The target is a nitroreductase from Actinomycetes.

Target sequence: MRAPIGLYRAGLGFVFGRRLMMLEHTGRSSGESRYVVLEVVSSPNPNEVVIASALGRRAQWLRNLVAEPRCHVSIGLRRRVPASAEVLEPAEATAYLAAYQVQHPRVWKELNALMTSLHDENPDYEIPLVRITLRQEAALSNL

Starting binder sequence: NKFSIDLAKVDEKGIEKAVEQFEKAVKTGHIKEFLALLPDHPITDAVKRILGDKDPDDLTEDDIETGLILFVKWLASQ

Predicted starting complex, target first:
């Protein structure tokens, strides 16, 4: 009695469409490509996604993006789209997180419980958020 | 209905396979077999509670969404 999922498509989408993305980023020490699947916190338009480092003190993918902001994103039907990362200012991050907890209250509840357990209620901990801007491809309609 | 997660390999295909195995477990109803692969960890304990404490036929979309998001966050922490 499970909902059918159009996930049989090789290498294209995830269960929740644009809710997850694959990030290809550069290892800051090795120079090698690294891969991680991340939740999309917000996507205000097709070429902009916001992601968060909620459960790690300082995720390796975040440290790598700070060192080399150029990356690639696979999301929905798009694969390895060239992109660039920018760490959000705290006030902007707070606004995205406030919207997130309204949109996903059950997930937020579980995240809060885990953050308490994993961070020992550190009052200085701030969840880092990153904006990733996907490069638009030239369209023939401009001719 | 065999499941495997190779945590020693964090390449693109290994990560895609891990997510696909979660989805396969949901589709086939073999959730408990999938959950048995997860090591003890605060995040995976939450995934096991959310998805393993119910009969698979009683799981809601909200359960599956929450479990998937936490599973992905655990993968990202590896």
């Amino acid at each position: 009695m499970r909902a059918p999922i159009g996930l049989y498509r090789a290498g294209l989408g995830f269960v929740f469409g644009r809710r997850l993305m694959m990030l290809e980023h550069t290892g800051r020490s090795s120079g090698e490509s690294r891969y991680v699947v991340l939740e999309v916190v917000s996507s205000p338009n097709p070429n902009e996604v916001v992601i968060a480092s909620a459960l790690g003190r300082r995720a390796q993918w975040l440290r790598n993006l700070v060192a080399e902001p150029r990356c690639h994103v696979s999301i929905g039907l798009r694969r390895r789209v060239p992109a660039s990362a920018e760490v959000l200012e705290p006030a902007e991050a707070t606004a995205y997180l406030a919207a997130y907890q309204v949109q996903h209250p059950r997930v937020w509840k579980e995240l809060n419980a885990l953050m308490t357990s994993l961070h020992d209620e550190n009052p200085d901990y701030e969840i880092p958020l990153v904006r990733i801007t996907l490069r638009q491809e030239a369209a023939l309609s401009n001719l | 209905n065999k499941f495997s997660i190779d945590l020693a390999k964090v390449d693109e295909k290994g990560i895609e396979k891990a997510v696909e195995q979660f989805e396969k477990a949901v589709k086939t109803g073999h959730i408990k077999e999938f959950l048995a692969l997860l090591p003890d960890h605060p995040i995976t304990d939450a995934v096991k509670r959310i998805l393993g404490d119910k009969d698979p036929d009683d799981l809601t979309e909200d359960d599956i969404e929450t479990g998937l998001i936490l599973f992905v966050k655990w993968l990202a922490s590896q």

All structures and binding effects here are computational predictions, not measurements.

## Candidate 1

Carrying D11T/E23I/K27E/D57K, the binder is predicted to bind about as well as its parent, the best design so far. In binder helix 1, I23 settles against target Y8, L12 and F16, and E27 reaches target I5 and Y8. These gains may be offset elsewhere, as binder E65 loses its hydrogen bond to target H104.

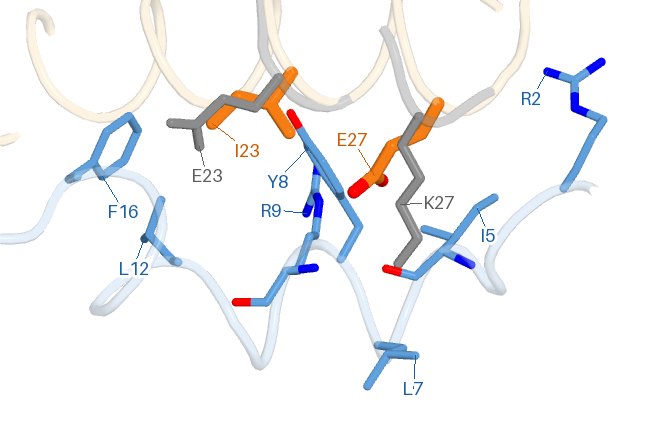
E23I and K27E near target I5, Y8, L12 and F16, with old side chains gray, new ones orange and target residues blue. Throughout, dashed lines are the polar contacts of just the one model drawn; the text counts only contacts that most of the models share.

## Candidate 2

After V10T/K24E/K27A/K73H, the binder is predicted to hold the target more tightly, and this becomes the parent. In helix 4, H73 replaces the lysine's salt bridge to target E39 with a hydrogen bond and stays against target L111. A27 adds contact with target I5. A compact polar ring may suit the partly hydrophobic site around position 73, but no mutation is isolated.

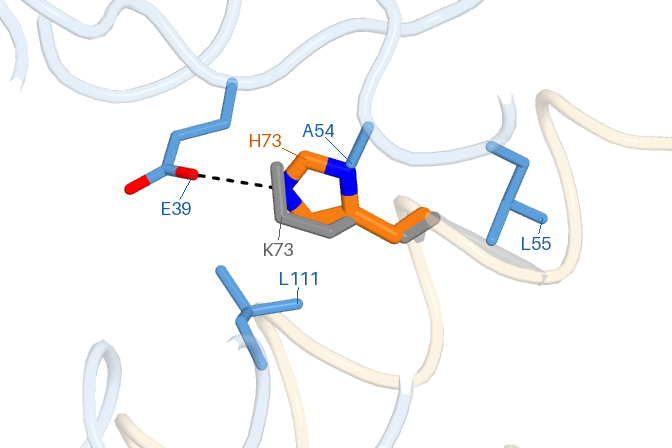
K73H beside target E39, A54, L55 and L111.

## Candidate 3

Owing to E24R/D57W/L70E/A76T, the modelled complex weakens sharply, with no reliable binding pose. In the parent, helix 4 residue L70 lies against target E110, L111 and L114. Glutamate would put a charge beside leucines and another acid, making it the likeliest cause, though D57W also removes a salt bridge to target R2.

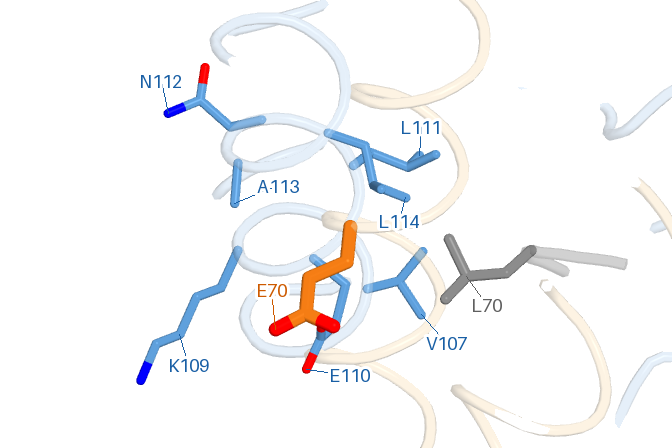
L70E laid onto the parent's pose, near target E110, L111 and L114.

## Candidate 4

Carrying I15M/A27G/E61N/E65L, the binder is expected to bind like the parent, which stays. In helix 1, M15 keeps target M22 and Y35 while exchanging V37 for V36. In helix 4, L65 trades a salt bridge with target R19 for hydrophobic contact with target F16, so that bridge appears replaceable.

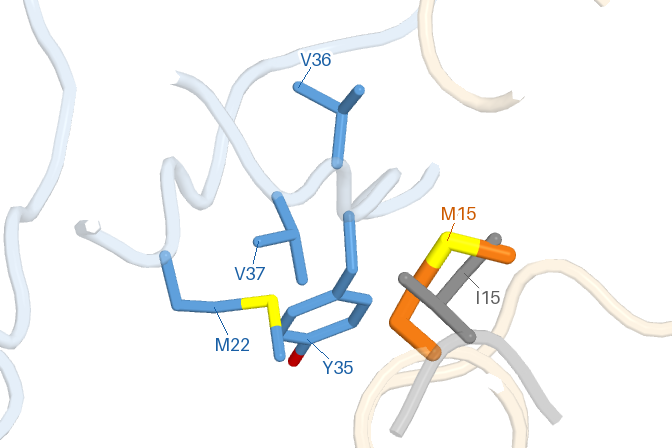
I15M beside target M22, Y35, V36 and V37.

## Candidate 5

After D57E, the modelled hold on the target is about as tight as before, and the parent is kept. The longer loop side chain loses the aspartate's salt bridge to target R2, which suggests that this pairing contributes little.

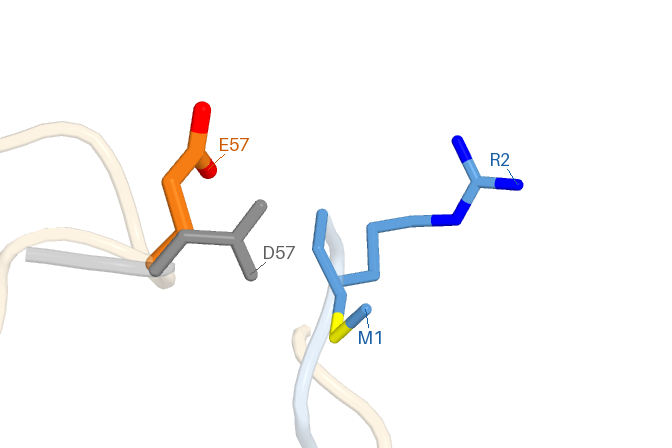
D57E near target M1 and R2.

## Candidate 6

With E24D/I43L/E61D/S77D, the predicted complex is essentially as stable as before, so the parent stands. In helix 3, I43 touches target L55, L114 and L118, whereas L43 retains only L114. Binder D77 moves closer to target L55 and may compensate.

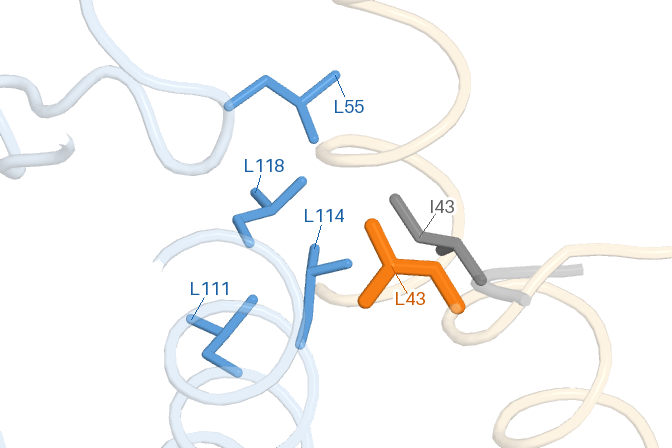
I43L among target L55, L111, L114 and L118.

## Candidate 7

Carrying G29D/P42I/I69E/S77V, the binder is predicted to bind far worse and has no dependable pose. The parent's I69, in helix 4, fits among target R19, E39 and V107. Glutamate there would sacrifice hydrophobic contact and probably repel E39. Replacing binder P42, which rests on target L118, could also contribute.

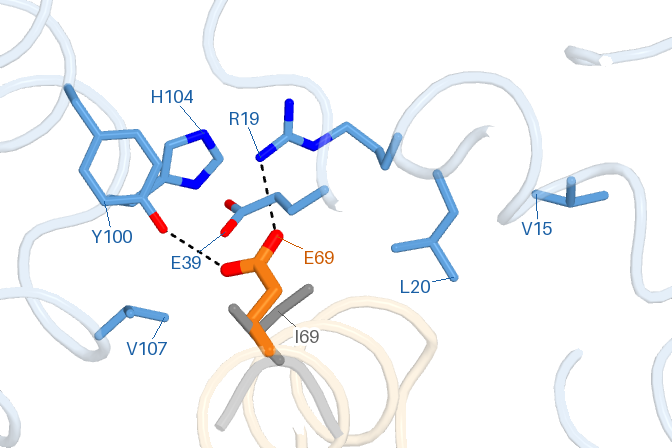
I69E near target R19, L20, E39 and V107.

## Candidate 8

After D11K/E16D/G29V/D62N, the binder is expected to hold the target more loosely than the parent does. In helix 1, the shorter D16 only grazes target M22 and loses the salt bridge to target R79. In helix 4, N62 reduces the salt bridge with target R106 to a hydrogen bond. Either loss could matter.

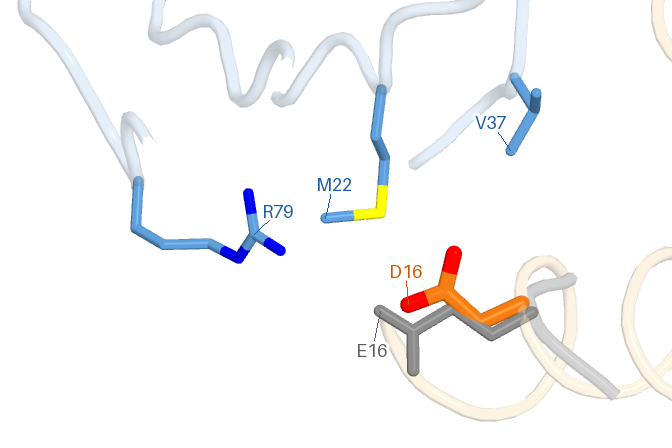
E16D near target M22, V37 and R79.

## Candidate 9

Owing to I15V alone, the predicted complex strengthens, and the mutation is carried forward. Valine keeps the isoleucine's contacts with target M22, Y35 and V37 and adds V36. The smaller side chain may let helix 1 sit more comfortably against these target strands, though so modest a contact change does not fully explain the gain.

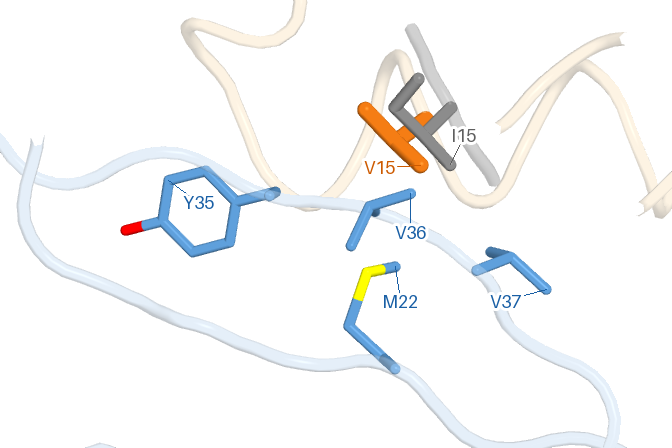
I15V against target M22, Y35, V36 and V37.

## Candidate 10

Carrying E12N/A46M/I50S/V72L, the binder is predicted to bind far worse than the parent, and its pose shifts. N12 gives up the salt bridge to target R79 and close contact with target M22 and Y35. In helix 3, M46 leaves target L114 and S50 leaves target E110. In helix 4, L72 keeps target L20 and V37 but loses L38, perhaps because it is too long to sit as valine does. The losses are too widespread to assign to one mutation.

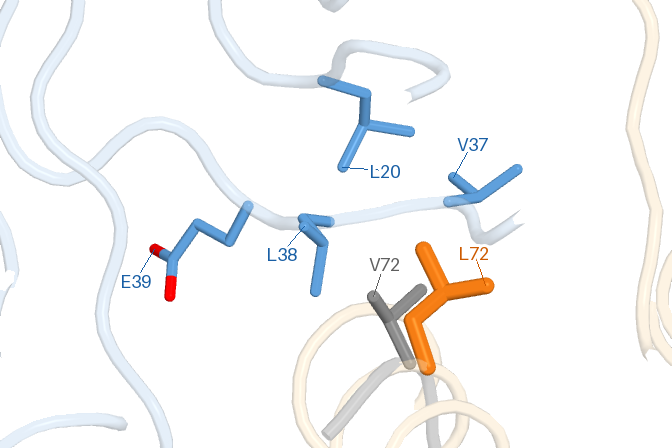
V72L beside target L20, V37, L38 and E39.

## Candidate 11

After K9E/L68F/I69V/L70F, the modelled hold on the target is far looser than the parent's. V69 loses target R19 and V107, keeping only E39. The larger F68 moves from target F16 to target V15 and L20, and F70 reaches target L114, yet binder H73 loses target L111. Helix 4 probably needs a close match in shape as well as hydrophobicity. Loop residue 9 also loses its backbone hydrogen bond to target Y35.

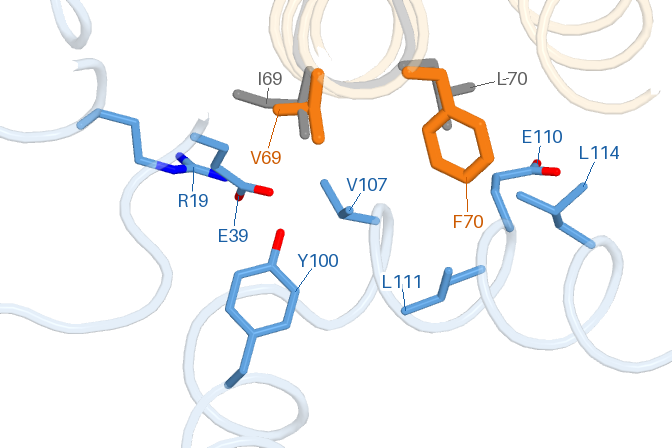
I69V and L70F near target R19, E39, V107, E110, L111 and L114.

## Candidate 12

Owing to K9A/E16L/I50Y/D57E, the computed complex strengthens in a shifted pose, and this becomes the parent. In helix 3, Y50 lies against target R106 and E110 and hydrogen bonds to E110, which isoleucine's side chain cannot do. L16 keeps target M22 without the R79 salt bridge, and A9 loses the backbone bond to target Y35. E57 forms a salt bridge with target R2, although D57E alone was neutral earlier. Y50 is a plausible but unisolated source of the gain.

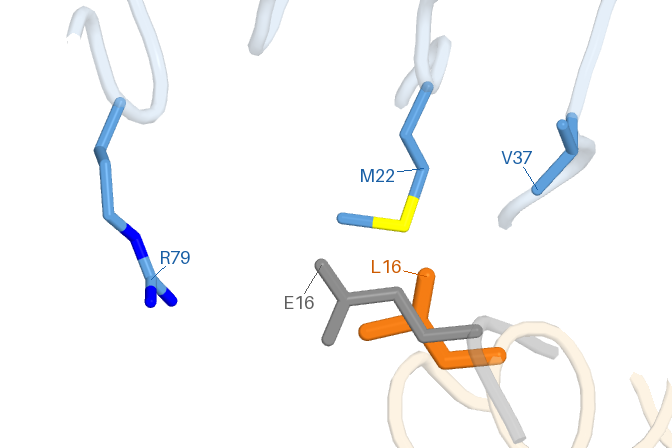
E16L near target M22, V37 and R79.

## Candidate 13

Carrying T28M, the binder is predicted to match the parent, which is retained. Neither side chain at this helix 1 position makes lasting contact with the target. Binder E12 loses its salt bridge to target R79 at no evident cost.

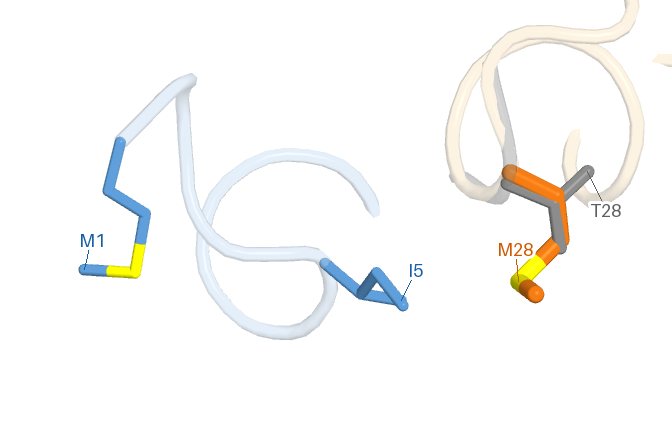
T28M near target M1 and I5.

## Candidate 14

After V15I/L16M/H73F/S77N, the binder is expected to hold the target far more loosely. F73 touches target A54, L55 and L111 but cannot supply the histidine's hydrogen bond to target E39, which may leave that acid without a partner. I15 and M16 gain contacts, although the return to isoleucine undoes an earlier predicted improvement. N77 stays against target L55.

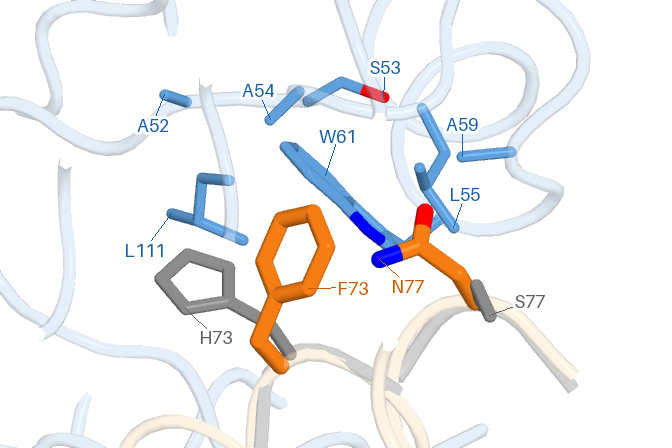
H73F and S77N near target A54, L55, W61 and L111.

## Candidate 15

With E57W, the modelled complex is about as stable as before, and the parent stays. Tryptophan exchanges the salt bridge to target R2 for contact with target P4. This tolerance suggests that W57 was not the main problem in candidate 3.

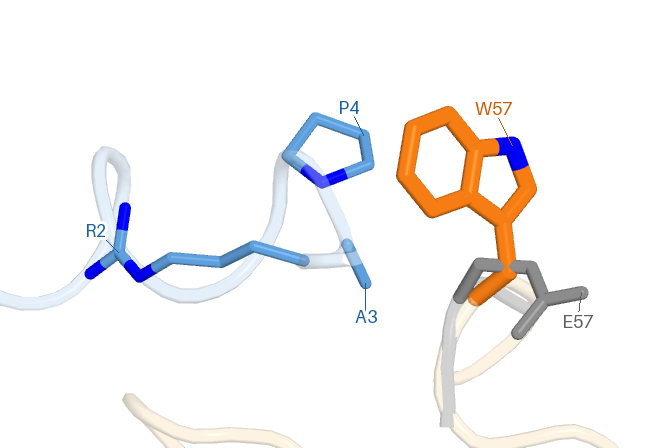
E57W beside target R2, A3 and P4.

## Candidate 16

Carrying T10Q/V15A/K17E/S77A, the binder is predicted to bind like the parent and is not adopted. Q10 preserves the contact with target R34 and the hydrogen bond to target Y35, which runs between backbones and so needs no particular side chain. A15 still meets target Y35, and A77 still meets target L55.

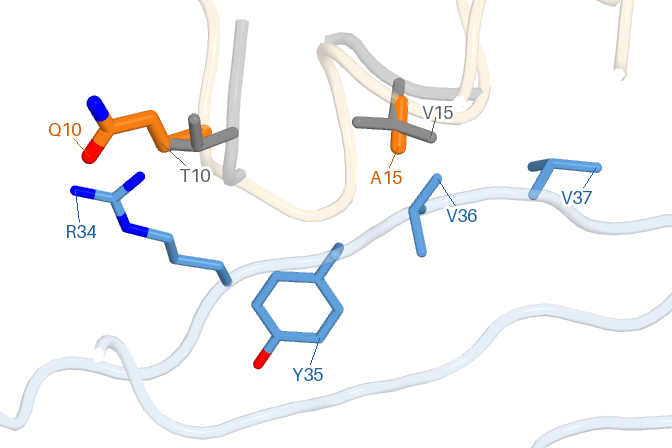
T10Q and V15A along target R34, Y35, V36 and V37.

## What the predictions favor

The best design is candidate 12, carrying K9A/V10T/I15V/E16L/K24E/K27A/I50Y/D57E/K73H. It is predicted to bind far better than the start, with a confidently modelled interface.

Final binder sequence: NKFSIDLAATDEKGVLKAVEQFEEAVATGHIKEFLALLPDHPITDAVKRYLGDKDPEDLTEDDIETGLILFVHWLASQ

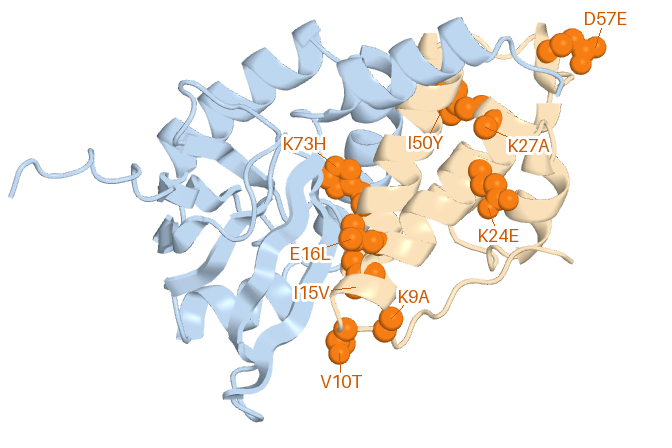
The final complex, with the target pale blue, the binder pale orange and side chains that differ from the start as orange spheres.

The predictions favor a closely fitted aliphatic core on binder helix 4: I69 against target R19, L20, E39 and V107, L70 against target V107, E110 and L111, and V72 against target L20, V37 and L38. Beside it, position 73 appears to need a polar partner for target E39, with histidine in the best design. Acids at 69 or 70, resized core residues and F73 all occur in candidates with much weaker predicted binding, though always alongside other mutations.

On helix 1, the models favor a small hydrophobic residue at 15 against target Y35, valine outperforming isoleucine, and a side chain at 16 long enough to reach target M22. Around target R106 and E110, they favor keeping binder Y50 and the salt bridges from R49, D62 and D63, although none is tested alone. Binder positions 10, 28 and 57 accept substitutions, and the salt bridges to target R2 and R79 appear dispensable. Extra contacts are worth little in these predictions if they come at the expense of the helix 4 fit.